User: The target is a monooxygenase family protein from Oligoflexus.

Target sequence: MKETLVQRPDLDKAEHLTLIVGLSCRNLRGFLFMWMNVISFIWATKKAPGCTHILPGVISPFSILLVSYWTSPRDMMRFVKAPAHMRWMQFIYKHPRSLNLFNETYGRPQSANYINSPRGYAGSLKSEQGRDV

Starting minibinder: SEEEEEEGKELVDQVISIFKNIIYTYAFDDGDNTFAEILIVDALDGYKDDIKALKNFPEVKEEFIERSKKLFTENNMEGLMKKVLKIFQ

This is the structural model for those sequences.
């Protein structure tokens, strides 16, 4: 029961990738698509083999941010190729005036600090190590 | 008009950039371009009316056709040119 500990996990040994995806609405069609599918976006990503952790966020009613952590580029690409993900991308490309999308893939952080429970990148590693100090 | 022609040039740059991003993301080293080709067809459909309007600016239209053909040929996707040319028919 040590919830006020500063933790420094060994980031030099971590191989996880961080994927950041931002989606924002340009019109009503995009707004409806995003909100009708947001639970599916989160669930499919969370259940994808190789995805260890996801941090969904709402920036505004018209914009969301999804941060996910992946054990390898190969597993992340397998999810990108999955039929559900492909259907989402088909909608986005077929309706280019409906949504803005960006995605960016990052390696391990150059530095990190965690107070109490680690979240973010280190949180993606914790399921294998259990509850540490 | 000059303004409309410039908008057409910007459209060409935007659509070609979208094709490049699709190819970069979804065209895999094992030669399986199926995913990329599907998404490119969807993008062509999504920009269909804007691309068709390029008929009003023959020089811009030809630029789009040439850049598309070069890109698709370089990536073993020449068959997509049939879809591009059909938009103008």
């Amino acid at each position: 029961m040590k919830e006020t500990l500063v933790q420094r996990p060994d980031l030099d040994k971590a191989e996880h990738l961080t994927l950041i995806v931002g989606l924002s609405c340009r019109n009503l069609r995009g707004f409806l698509f995003m909100w009708m599918n947001v639970i599916s976006f989160i669930w499919a990503t969370k259940k994808a083999p190789g995805c260890t952790h996801i941090l969904p966020g709402v920036i505004s009613p018209f914009s969301i941010l999804l941060v996910s952590y992946w054990t390898s580029p190969r597993d992340m690409m397998r999810f990108v190729k999955a039929p559900a993900h492909m259907r989402w991308m088909q909608f986005i490309y077929k309706h280019p005036r409906s949504l803005n999308l960006f995605n960016e893939t990052y390696g391990r952080p150059q530095s990190a600090n965690y107070i109490n429970s680690p979240r973010g990148y280190a949180g993606s590693l914790k399921s294998e190590q259990g509850r540490d100090v | 008009s000059e303004e409309e022609e410039e908008e057409g040039k910007e459209l060409v740059d935007q659509v070609i950039s979208i094709f490049k991003n699709i190819i970069y993301t979804y065209a895999f080293d094992d030669g399986d371009n199926t995913f990329a080709e599907i998404l490119i067809v969807d993008a062509l459909d999504g920009y269909k009316d804007d691309i068709k309007a390029l008929k009003n600016f023959p020089e811009v239209k030809e630029e789009f056709i040439e850049r598309s053909k070069k890109l698709f040929t370089e990536n073993n996707m020449e068959g997509l040119m049939k879809k591009v040319l059909k938009i103008f028919q």

Expert: All structures and changes in binding described here come from computation, not measurement.

User: What happens with L39→Q and Y47→F in the binder's second helix?

Expert: The pair brings a large predicted loss. L39 originally lies against the target's M86, M89, Q90 and Y93, and Y47 against its P96; the new design has no reliable placement. Polar glutamine may suit that largely hydrophobic patch poorly, but the edits' effects cannot be separated.

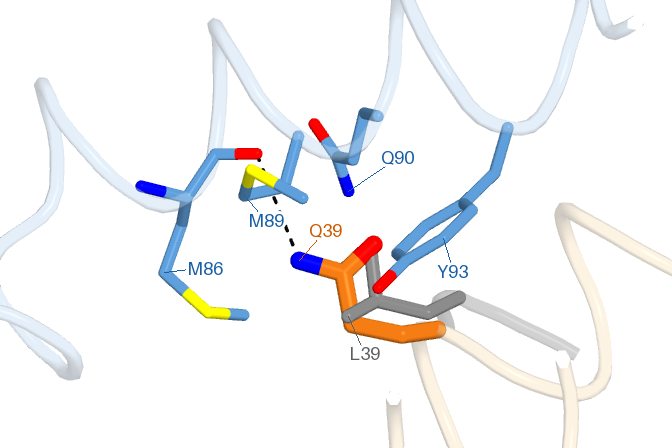
L39→Q beside target M86, M89, Q90 and Y93, with the old side chain gray, the new one orange and target residues blue. Throughout, dashed lines are the polar contacts of just the one model drawn; a bond that most other predictions lack is treated as absent in the text.

User: What about I22→M in the first helix, with D50→E?

Expert: This scores far below the starting design, still the current lead. There, I22 rests on target Y93 and D50 forms a salt bridge with target R97. Both edits are chemically mild, yet the modelled docking becomes uncertain, and the old contacts don't explain why.

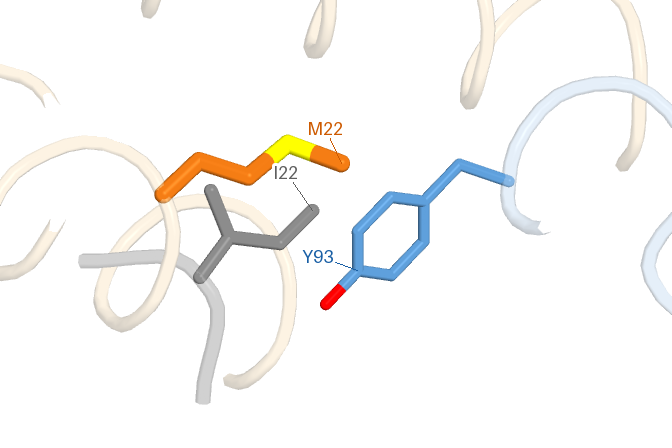
I22→M near target Y93.

User: And I38→V alone?

Expert: Predicted binding is essentially unchanged, so I38 stays. Valine touches target Q90 just as isoleucine does, suggesting the extra carbon contributes little.

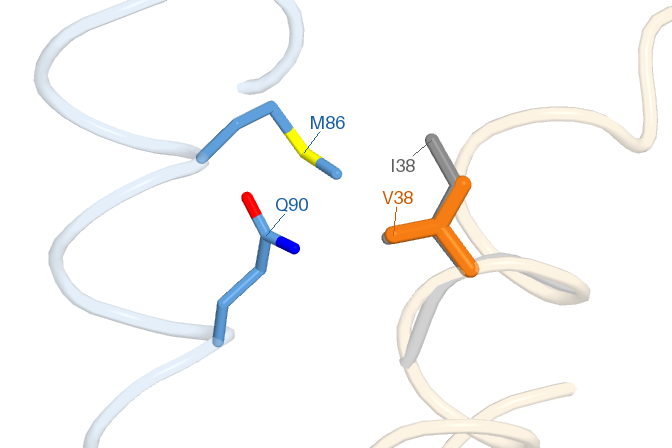
I38→V near target M86 and Q90, with the old binder overlaid on the new pose.

User: How does I22→K with A43→L fare?

Expert: It is expected to hurt. Both positions still contact target Y93, and K22 adds a hydrogen bond to it, but the binder's F28 loses its hold on target M77 and K81. Longer side chains around Y93 may shift the binder, though either edit could be responsible.

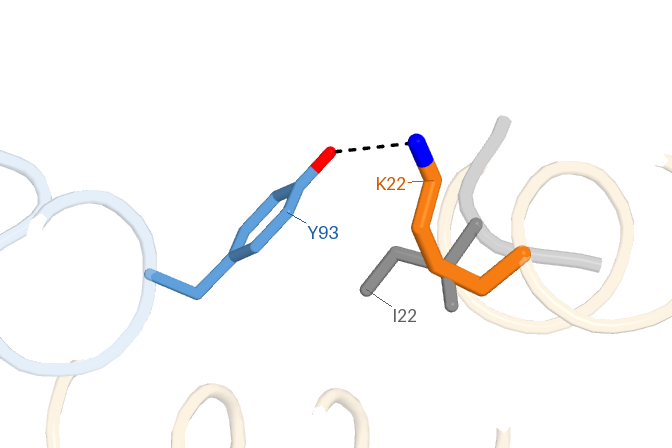
I22→K beside target Y93.

User: What does Y26→F do in the first helix?

Expert: The design scores level with the current lead, which keeps Y26. Either ring sits against target V80, so the hydroxyl appears dispensable.

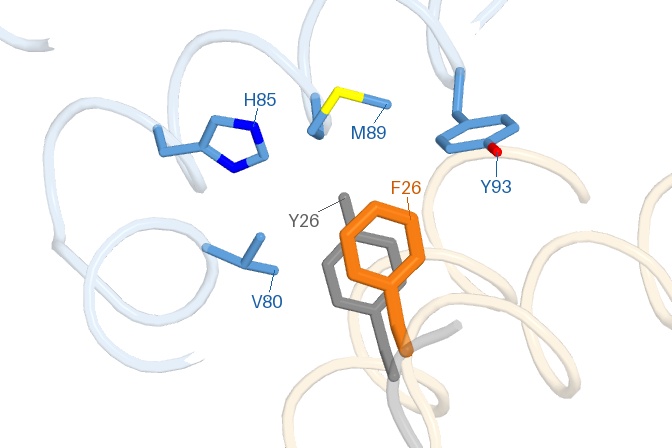
Y26→F with target V80, H85, M89 and Y93.

User: Suppose F28→L is combined with D42→N.

Expert: No real change is predicted, and neither is kept. In the first helix, L28 gives up phenylalanine's contacts with target M77 and K81. In the second, N42 still touches target Q90 and K94 but lacks aspartate's hydrogen bond to Q90. The binder's Y26 newly reaches target M86, which may compensate.

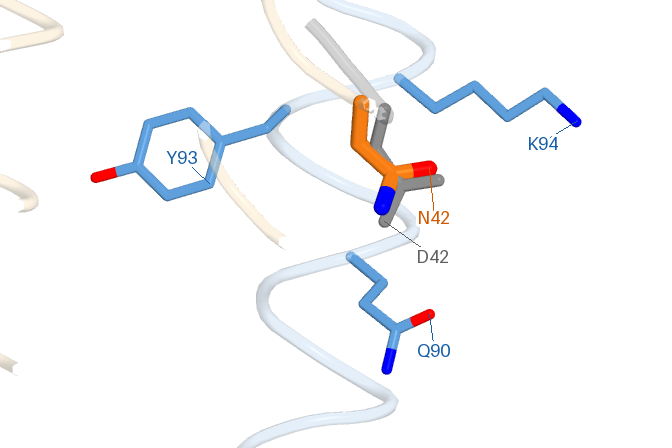
D42→N near target Q90, Y93 and K94.

User: What about F28→G with L39→V?

Expert: That is a predicted loss. Glycine has no side chain to meet target M77 and K81, while the shorter V39 keeps target M86 and Y93 but misses M89 and Q90. The binder's N21 gains a hydrogen bond to Y93, apparently too little to offset the thinner packing. Neither edit is isolated.

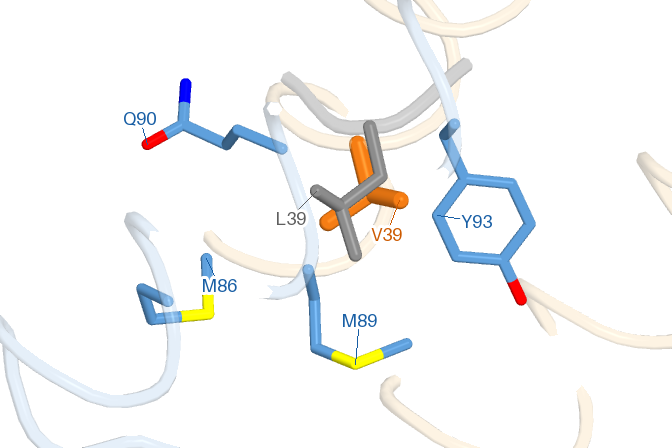
L39→V among target M86, M89, Q90 and Y93.

User: And F28→Y with Y47→I?

Expert: Together they are expected to hurt badly. The original rings cover target M77 and K81 from position 28 and target P96 from position 47, whereas this design has no dependable bound arrangement. Aromatic rings stack well on proline, so losing Y47 is a plausible but unproven cause.

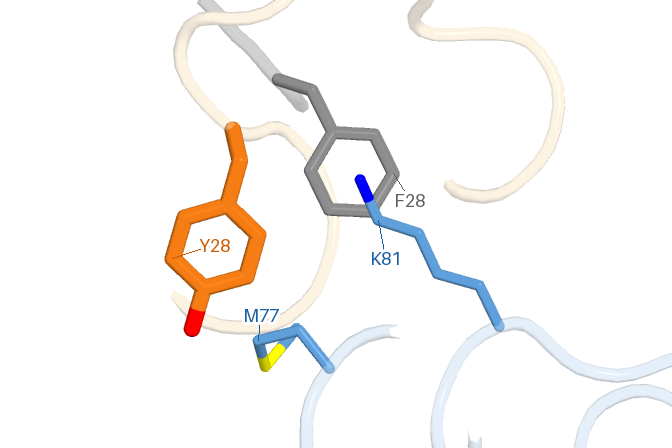
F28→Y near target M77 and K81.

User: What does A43→I do by itself?

Expert: It scores far below the current lead. A43, in the second helix, sits against target Y93, and with isoleucine the model finds no convincing fit. A branched side chain probably needs more room than this spot offers.

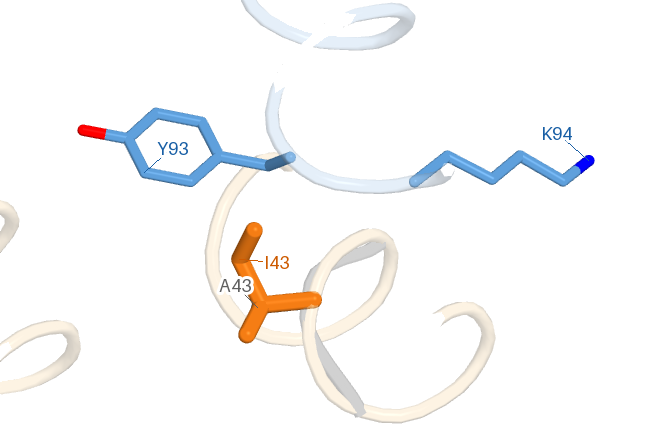
A43→I near target Y93 and K94, with the variant overlaid on the earlier design's pose.

User: And A43→K?

Expert: The predicted loss is again large. Alanine's close contact with target Y93 gives way to an unresolved binding position. Lysine adds bulk, and its charge may also be unwelcome near target K94.

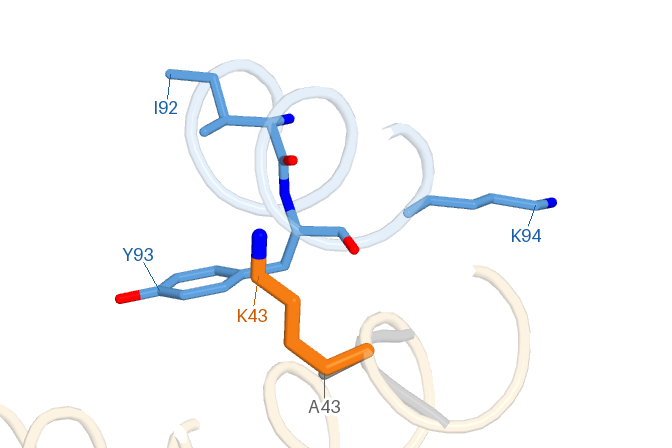
A43→K near target I92, Y93 and K94, with the variant superimposed on the earlier design's pose.

User: How about A43→M?

Expert: It is expected to hurt, though less severely. M43 still contacts target Y93, and the binder's I38 now touches target M86. Flexible, uncharged methionine may be easier to accommodate, but every replacement here is consistent with a space best suited to alanine.

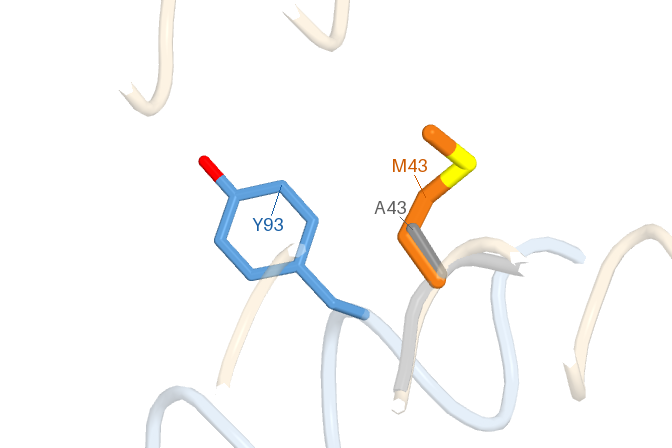
A43→M beside target Y93.

User: What comes of I22→W?

Expert: A large predicted loss follows. Isoleucine nestles against target Y93, while the tryptophan design cannot be placed with confidence. The big ring may crowd that contact, so I22 stays.

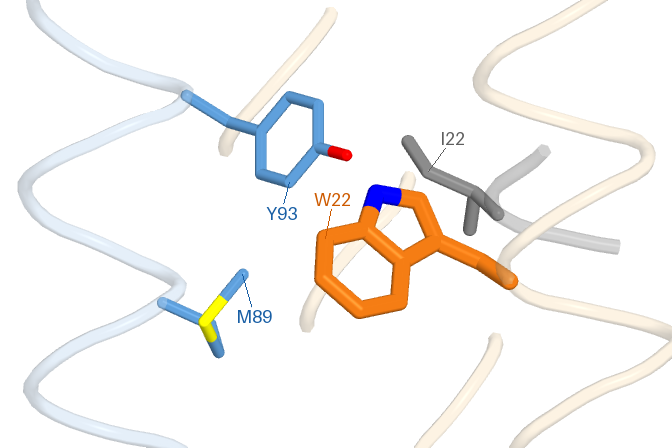
I22→W near target M89 and Y93.

User: What about F28→E?

Expert: This is a predicted gain, and the design becomes the current lead. Phenylalanine lies against target M77 and K81; glutamate lets go of M77 but keeps touching K81 and forms a salt bridge with it. Pairing with the lysine's charge seems more useful than covering it with a ring.

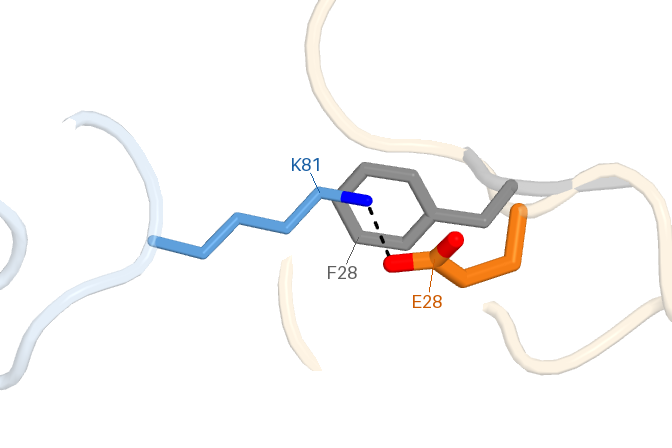
F28→E beside target K81, with the old binder overlaid on the new pose.

User: With E28 in place, what does D50→E do alone?

Expert: It scores about even with the current lead, so D50 stays. Either acid bridges to target R97. The binder's G46 gains a backbone hydrogen bond to R97, and its D45 regains a salt bridge with target K94, without net predicted benefit. This points to I22→M as the likelier problem in the earlier pair, although the background differs.

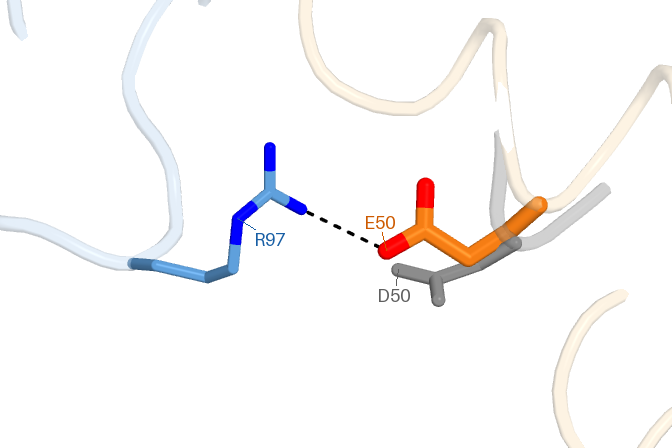
D50→E beside target R97.

User: And F35→P in the second helix?

Expert: It is expected to help, and joins E28 in the current lead. F35 touches target K81 and M86, whereas P35 keeps only M86, and the binder's E28 stops packing against K81. The contacts don't explain the gain. Proline can suit the opening turn of a helix, which is one possible reason.

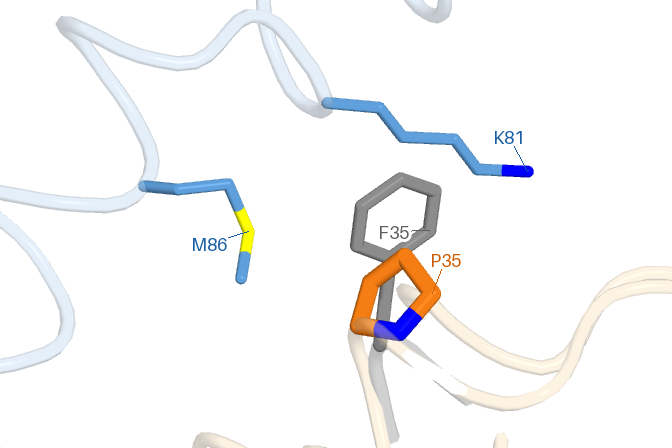
F35→P near target K81 and M86.

User: What about D42→S with F88→Y?

Expert: The design scores above the current lead, and both edits are kept. S42 still touches target Q90 but loses aspartate's hydrogen bond to it and the contact with target K94. Position 88, in the binder's fourth helix, has no lasting target contact before or after. The contacts offer no explanation, and neither edit can be credited alone.

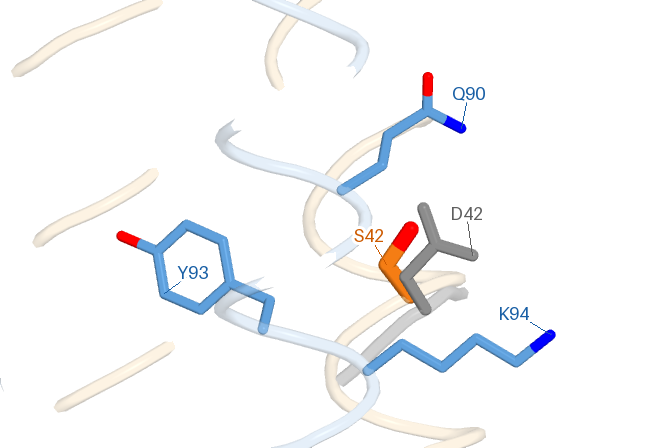
D42→S near target Q90, Y93 and K94.

User: Which design is best overall?

Expert: The one carrying F28→E, F35→P, D42→S and F88→Y scores far above the start, with a confidently modelled interface.

Final sequence: SEEEEEEGKELVDQVISIFKNIIYTYAEDDGDNTPAEILIVSALDGYKDDIKALKNFPEVKEEFIERSKKLFTENNMEGLMKKVLKIYQ

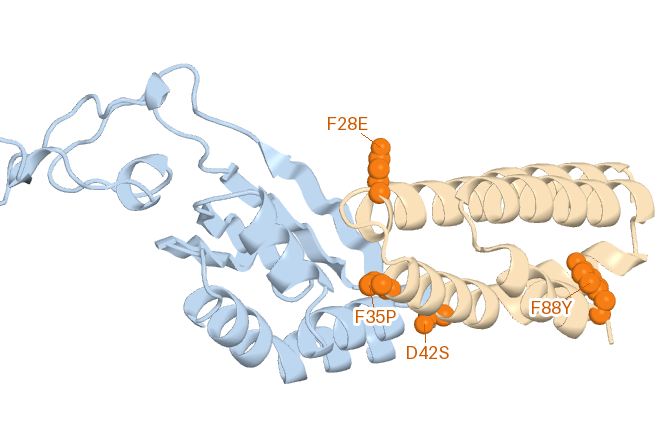
The final complex, with the target pale blue, the binder pale orange and side chains that differ from the start as orange spheres.

User: What does this target want from a binder?

Expert: The predictions favor a snug hydrophobic fit around target Y93, supplied by the binder's I18, I22, L39 and A43. Keep isoleucine at 22 and alanine at 43, since every design replacing either scores lower. L39 also spans target M86, M89 and Q90; shorter or polar replacements fare worse, though only paired edits test them.

Nearby, the predictions accept either tyrosine or phenylalanine at binder position 26 against target V80, and isoleucine or valine at 38. They prefer proline to phenylalanine at 35, which touches target K81 and M86 in the final model. Serine at 42 is supported only alongside Y88. Y47 on target P96 seems worth keeping, again on evidence from paired edits.

Around this core, the predictions favor acids facing the target's basic residues: D45 for K94, and aspartate or glutamate at 50 for R97. Glutamate at 28 is also favored, although its salt bridge with target K81 is absent from the final model. Above all, avoid added bulk beside target Y93.